# Side-chain substitutions in a minibinder against a DUF3368 domain-containing protein

A long, largely hydrophobic surface poses a problem of fit. Its nonpolar side chains offer much area to bury but little directional guidance, and the charged groups among them need either water or a partner. The mostly helical site considered here, on a DUF3368 domain-containing protein from Leptolyngbyaceae, posed this problem to a 90-residue minibinder. Every structure and binding outcome below came from computation rather than experiment.

Target sequence: MQDTTYLELEREISRVVMAIVGQNLGIGRDLISSLQDRYTPEDVAGILLLSLERIVWLDANAFVWAVEKLMSEDMLRGIRQITSATIGKRLVDKGLAPGQDFSVDSAGKLLLNAKAMAVVFS

Starting binder sequence: DAIFTLEEIEELRRFLEEQKQFREELFDLIKDLAEAGERRRLAEAESEEEREEIRRETEEFLARARKVTDFPKEMMGIDEERLDREARLN

The two are predicted to dock like this:
Amino acid sequence: MQDTTYLELEREISRVVMAIVGQNLGIGRDLISSLQDRYTPEDVAGILLLSLERIVWLDANAFVWAVEKLMSEDMLRGIRQITSATIGKRLVDKGLAPGQDFSVDSAGKLLLNAKAMAVVFS
Amino acid sequence: DAIFTLEEIEELRRFLEEQKQFREELFDLIKDLAEAGERRRLAEAESEEEREEIRRETEEFLARARKVTDFPKEMMGIDEERLDREARLN
């Protein structure tokens, strides 16, 4: 029986996200392997998909994993500007309100509320 | 008005390809696990209707996983055409 509380699920997702964000695939794969000891394969697949969704949205600019470690600050800012404009246009096309449902900060980072996060993958 | 130098564009191409490859590796793992789960559920299914629903659910899950895997490409507005255009500005 899968009797996982919401708190336990959030902890597992956060551990996977932190391992992957650190570009430490070895630790991430070890954690994923240990999950398979406690969960069915379909549940581990679900945990991994939710982790991937969270990684995409924890940095709302869609600058996935370790971008800040791999690129100069100027390149990162440029990518954030282009990405934020593209995502912002899509959110407006879906009826969301700039300044209310999402915004872009002075560093070019896209900030989304829960409503905007739920819409982006639909 | 180029945002990036040619060297930065090539570095960006390499980075985007590495990130794409990493996401594809994670997708492959998700796919393997979902298909293993499908096999387990099919083995326990008691009717052809139940088996068809299990297959449909797995297909829908993997379609969503593909969307999430491809999402940064679709959302960043940075693709080969954009990078080629930026290179021409230099």
């Amino acid at each position: 029986m899968q009797d996982t509380t919401y708190l336990e699920l959030e902890r597992e997702i956060s551990r996977v996200v932190m391992a992957i964000v650190g570009q430490n695939l070895g630790i991430g794969r070890d954690l994923i392997s240990s999950l398979q000891d406690r969960y069915t394969p379909e549940d581990v697949a679900g945990i991994l998909l939710l982790s991937l969704e969270r990684i995409v949205w924890l940095d709302a600019n869609a600058f996935v994993w370790a971008v800040e470690k791999l690129m100069s600050e100027d390149m990162l800012r440029g990518i954030r500007q282009i990405t934020s404009a593209t995502i912002g246009k899509r959110l407006v096309d879906k009826g969301l309100a700039p300044g209310q449902d999402f915004s872009v900060d002075s560093a070019g980072k896209l900030l989304l509320n829960a409503k905007a996060m739920a819409v982006v993958f639909s | 008005d180029a945002i990036f130098t040619l060297e930065e564009i090539e570095e960006l191409r390499r980075f985007l390809e590495e990130q794409k490859q990493f996401r594809e590796e994670l997708f492959d793992l998700i796919k393997d696990l979902a298909e293993a789960g499908e096999r387990r559920r099919l083995a326990e299914a008691e009717s052809e209707e139940e088996r068809e629903e299990i297959r449909r659910e797995t297909e829908e899950f993997l379609a969503r996983a593909r969307k999430v895997t491809d999402f940064p490409k679709e959302m960043m507005g940075i693709d080969e055409e954009r990078l080629d255009r930026e290179a021409r500005l230099n």

The starting binder met the target mainly through its first two helices. Each mutant was made from, and compared with, the best design so far, called the template. Residues belong to the binder unless assigned to the target.

## R41->K and K67->A

R41, in the first helix, rested against target E42, while K67, in the second, grazed target S122. Carrying R41->K and K67->A, the modelled complex appeared about as stable as the template's, and the template was kept. K41 only brushed target E42, and A67 had no lasting partner, suggesting that neither original side chain contributed much.

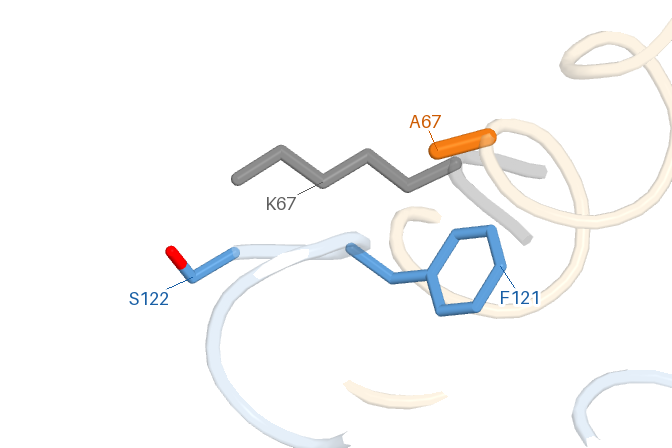
K67->A beside target F121 and S122, with the old side chain in gray, the new one in orange and target residues in blue. Here and below, any dashes link polar atoms that lie close in one sampled model; the discussion ignores those that don't recur across predictions.

## E25->G and G37->S

In the first helix, E25 formed a salt bridge with target R29, and G37 lay just within reach of target P41 and E42. By the model's reckoning, this double mutant was a weaker binder than the template. It could not be placed reliably on the target. Glycine may have cost both the ion pair and helix stability, or serine may have crowded the interface.

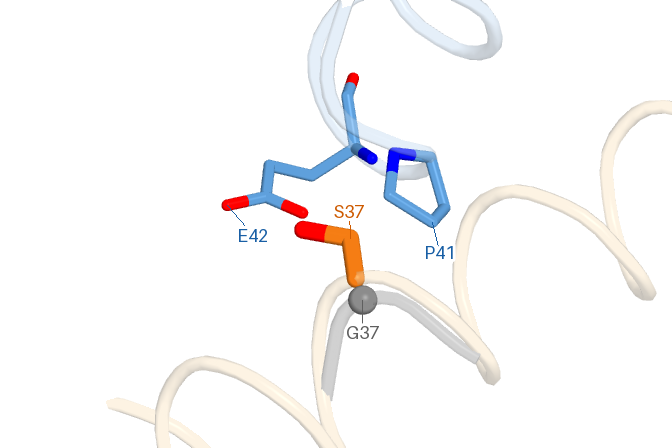
G37->S near target P41 and E42, with the mutant laid onto the template's pose.

## K73->L

K73, in the second helix, made no persistent contact with the target. Introduced into this binder, K73->L was a large predicted improvement for binding, and the mutant became the template.

L73 had no steady partner either, so direct contacts did not explain the gain. Elsewhere, I3 reached target I82, F4 reached target I79, and Q19 hydrogen-bonded to target Q23, while the first helix lost packing against target L48 and L52. Leucine may have acted indirectly, by altering how the binder's helices settled.

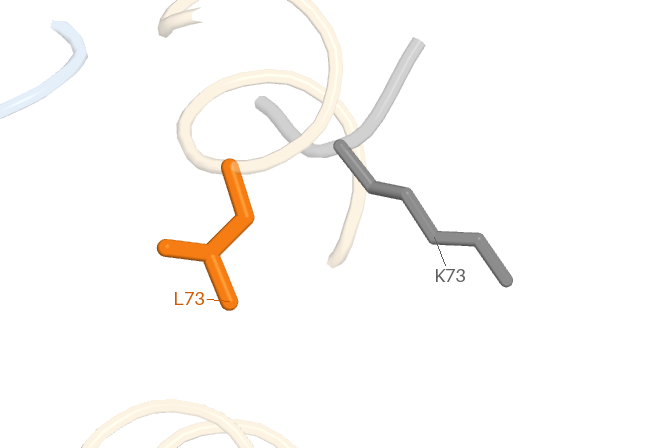
K73->L, with no target residue close enough to be drawn.

## M76->N

M76, in the second helix, lay against target F63 and I79 and made a backbone hydrogen bond to target T83. For M76->N, binding was expected to be far weaker than the template's. Asparagine kept the hydrogen bond and touched target T83, but lost both hydrophobic partners. A short, polar amide was probably a poor replacement for methionine in this nonpolar patch.

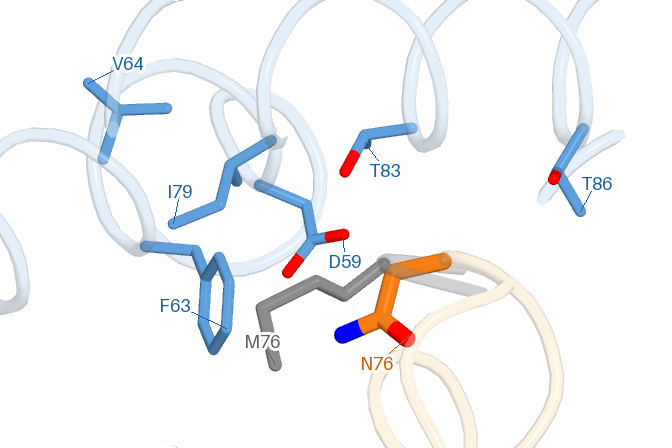
M76->N among target residues including F63, I79 and T83.

## R64->T and A65->M

R64 and A65, neighbours in the second helix, both touched target L49, and R64 also formed a salt bridge with target E53. Together, R64->T and A65->M were predicted to disfavor complex formation strongly. No dependable bound arrangement emerged. Threonine could not supply the ion pair, and methionine may have overfilled the space alanine occupied, but the two effects were not separated.

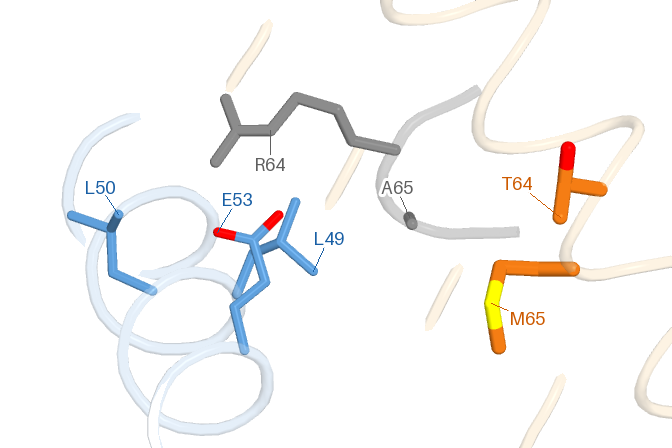
R64->T and A65->M near target L49, L50 and E53, with the mutant laid onto the template's pose.

## E8->Q and R82->Q

E8, in the first helix, contacted target M75, and R82, in the third, contacted target I82. With E8->Q and R82->Q, the modelled complex appeared more stable, and both joined K73->L in the template.

Q8 stayed against target M75, whereas Q82 only skimmed target I82 and T86. I3 gained target Q81 and F71 gained target M117, although E74 lost its salt bridge to target R90 and binder M75 left target I87 and R90. Neutral amides may have been easier to accommodate than charges beside hydrophobic residues, though neither substitution could be credited alone.

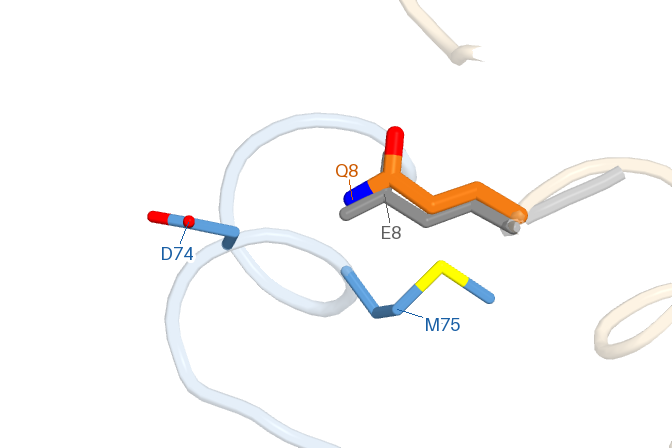
E8->Q beside target D74 and M75.

## P72->I

P72, in the second helix, sat against target F63. The model judged P72->I a far weaker binder than the template. Isoleucine retained that contact, but K67 lost target F121, V68 lost target L52, and I3 lost target Q81. Proline's constrained backbone may have set a local geometry that positioned its neighbours.

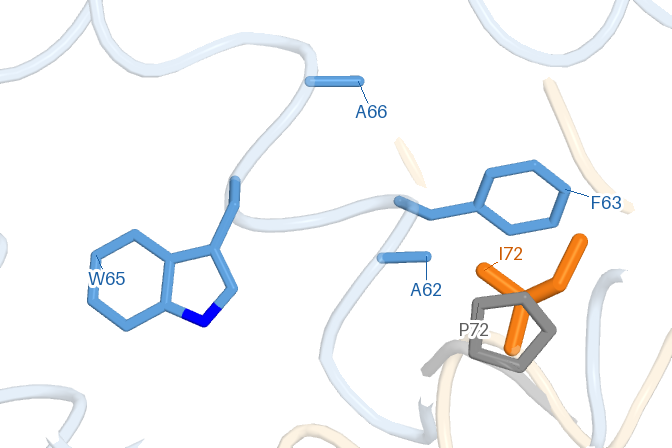
P72->I near target A62, F63, W65 and A66.

## L33->F and F71->Y

L33, in the first helix, touched target I32, V44 and A45, while F71, in the second, nestled among target V56, M117, V120 and F121. L33->F with F71->Y was a large computed setback for binding.

F33 added target Q36 and P41, but Y71 lost target M117, and Q19 lost its hydrogen bond. The larger ring at position 33 may have displaced the first helix, or the tyrosine hydroxyl may have suited its nonpolar surroundings poorly.

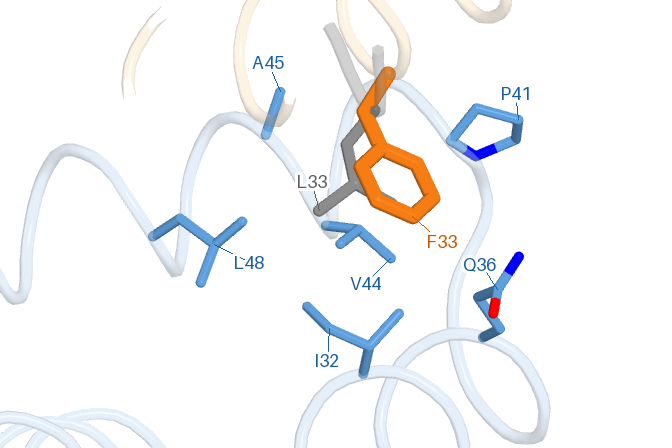
L33->F among target I32, Q36, P41, V44, A45 and L48.

## A34->L

A34, in the first helix, made only glancing contact with target A45. For A34->L, expected binding was about on par with the template's, and the substitution was not retained. Leucine packed against target A45, but F61 lost target A45 and G46. The added bulk seemed to redistribute packing without a net benefit.

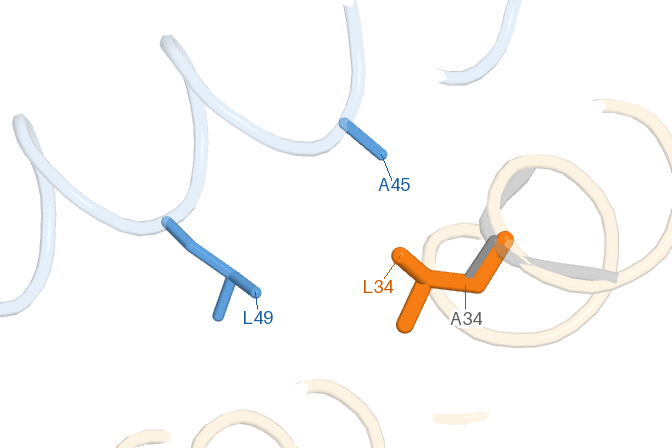
A34->L beside target A45 and L49.

## E11->G and R64->M

E11, in the first helix, leaned on target M75, while R64 touched target L49 and paired with target E53. According to the calculation, E11->G with R64->M strongly disfavored complex formation. The mutant's position on the target was uncertain. Methionine preserved length but removed the charge, and glycine may have loosened the helix, so either could have been responsible.

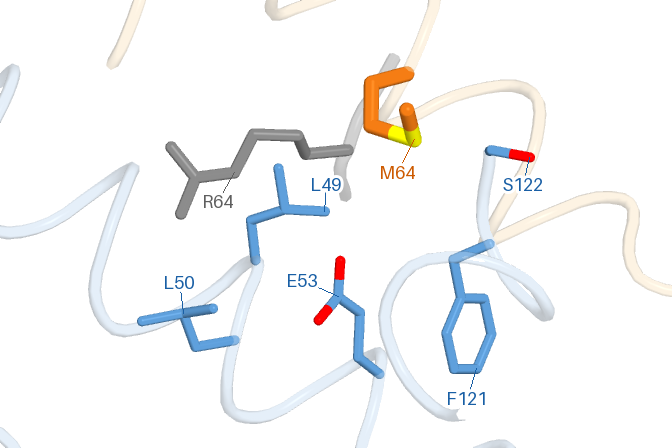
R64->M near target residues including L49 and E53.

## F22->W and K67->Q

F22, in the first helix, fitted against target I20, Q23 and L25, and K67 now touched target F121. Carrying F22->W and K67->Q, the predicted complex appeared less stable than the template's. W22 lost target I20, Q67 hydrogen-bonded to the backbone of target F121, and F71 lost target M117. The indole may have fitted less well than the phenyl ring, although its effect was not isolated.

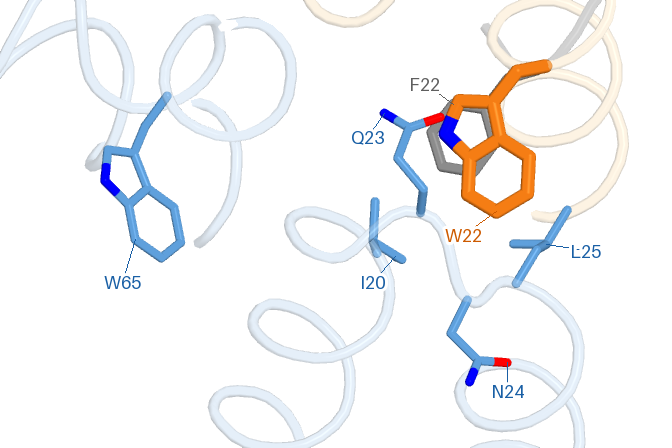
F22->W among target I20, Q23, N24, L25 and W65.

## R41->K

R41 still rested against target E42 when R41->K was made alone. By the model's estimate, this mutant bound about as well as the template, which stayed unchanged. Lysine again made only marginal contact with target E42, suggesting that close packing mattered little here, at least while the positive charge remained.

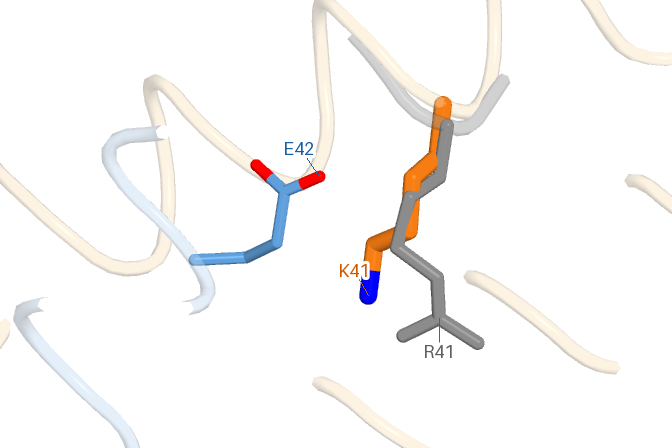
R41->K beside target E42.

## R23->P

R23, midway along the first helix, only brushed target Q23. Introducing R23->P was a large setback for predicted binding. Proline had no steady target contact, and the distant I3 and M76 lost target Q81 and I79, respectively. Lacking a backbone amide hydrogen, proline probably distorted the helix and disturbed the interface from a distance.

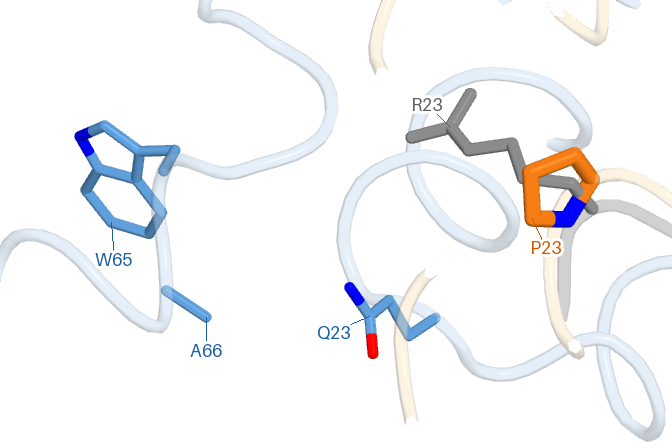
R23->P near target Q23, W65 and A66.

## A36->L and R64->K

A36, late in the first helix, touched target P41, and R64 engaged target L49 and E53. With A36->L and R64->K, binding was expected to be much weaker than the template's.

Both new residues kept these contacts, including the salt bridge, but the binder shifted and I3 left target G78, Q81 and I82. Local contacts did not explain the loss, although leucine may have acted as a wedge, or lysine may have imitated arginine imperfectly.

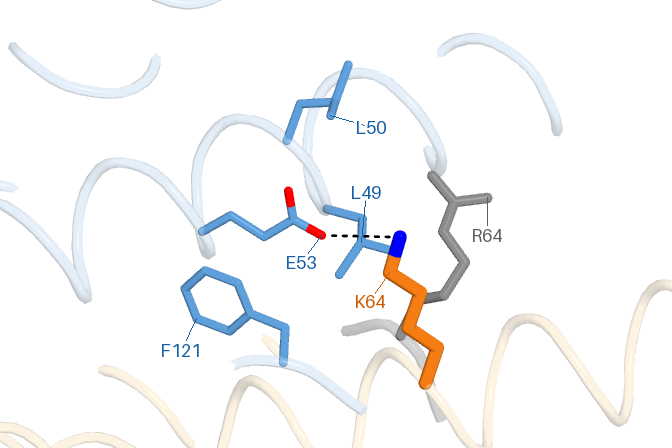
R64->K near target L49, L50, E53 and F121.

## Q8->E and F22->L

Q8 lay against target M75, and F22 against target I20, Q23 and L25. Q8->E with F22->L was computed to disfavor complex formation heavily. E8 only grazed target L70, L22 retained just target L25, and I3 and F4 lost some packing. Restored charge near a hydrophobic patch and reduced coverage at position 22 were both plausible causes.

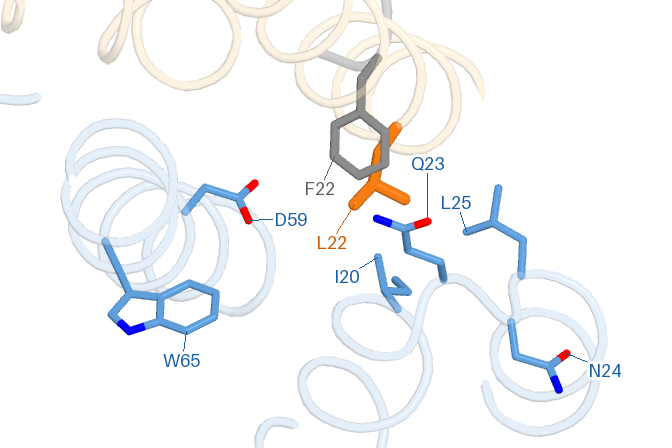
F22->L among target residues including I20, Q23 and L25.

## F4->P and Q19->A

F4, in the N-terminal loop, covered target M75, G78, I79 and I82, while Q19, in the first helix, hydrogen-bonded to target Q23. With F4->P and Q19->A, the modelled complex appeared far less stable than the template's.

The binder moved, leaving P4 against target L70 and A19 scarcely reaching target D59, while I3 lost its partners. The ring, the hydrogen bond or both had probably helped hold the binder in register.

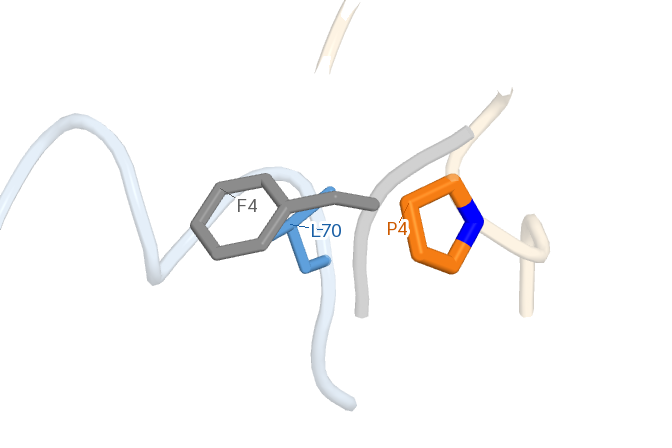
F4->P beside target L70, with the template laid onto the mutant's pose.

## M76->V

M76 still spanned target F63 and I79, with its backbone hydrogen bond to target T83. The model rated M76->V a weaker binder than the template. Valine kept the hydrogen bond and target F63 but fell short of target I79. Taken with the larger penalty for asparagine in the earlier template, this suggested that both hydrophobicity and reach mattered.

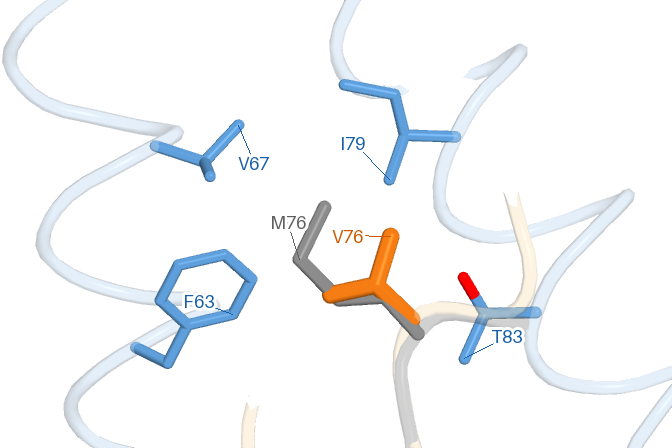
M76->V among target F63, V67, I79 and T83.

## L29->Q

L29, in the first helix, contacted target I32. In this binder, L29->Q was a predicted setback for binding. Glutamine kept that contact, touched target I27 and hydrogen-bonded to its backbone, but Q19 lost its bond to target Q23 and F22 lost target I20. The new bond may not have repaid the cost of desolvating the amide and rearranging nearby contacts.

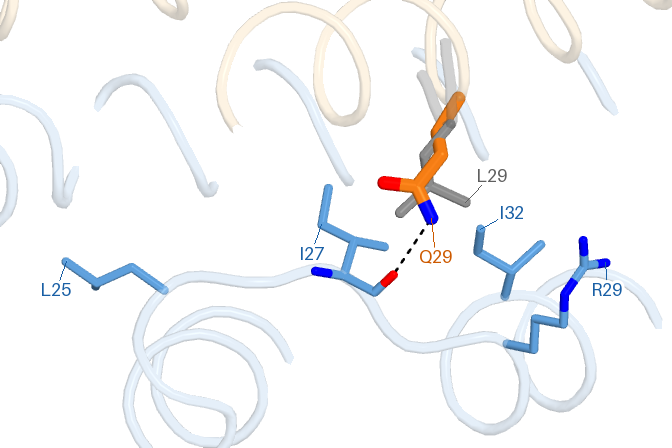
L29->Q near target L25, I27, R29 and I32.

## The resulting design and the target's preferences

The best design carried E8->Q, K73->L and R82->Q. It was predicted to bind far better than the starting design, with a confidently modelled interface.

Final binder sequence: DAIFTLEQIEELRRFLEEQKQFREELFDLIKDLAEAGERRRLAEAESEEEREEIRRETEEFLARARKVTDFPLEMMGIDEEQLDREARLN

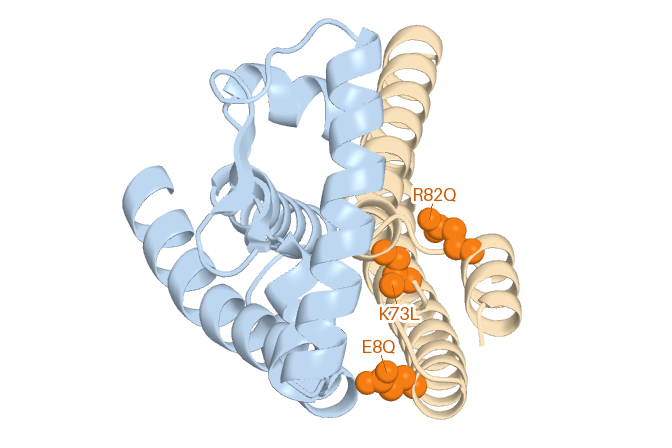
The whole final complex, with the target in pale blue, the binder in pale orange and the side chains changed from the start as orange spheres.

The predictions favored well-fitted hydrophobic side chains along the whole site. The clearest case was position 76, where a long, nonpolar side chain reached both target F63 and I79. Evidence from paired substitutions, and therefore less certain, supported phenylalanine at position 4 against target M75 and I82, at 22 against target I20 and L25, and at 71 against target V56, M117 and F121. With the same caveat, it supported leucine at 33, small residues at 36 and 65, glutamine at 19 facing target Q23, and arginine at 64 facing target E53.

The predictions also favored leucine at 29, proline at 72, leucine at 73 despite its lack of steady target contact, and glutamines at 8 and 82 as a pair. Lysine at 41 and leucine at 34 were tolerated without benefit. The changes to avoid were proline in the middle of the first helix, polar residues at 29 and 76 and, more tentatively, new helical glycines or extra bulk at positions that were already well packed.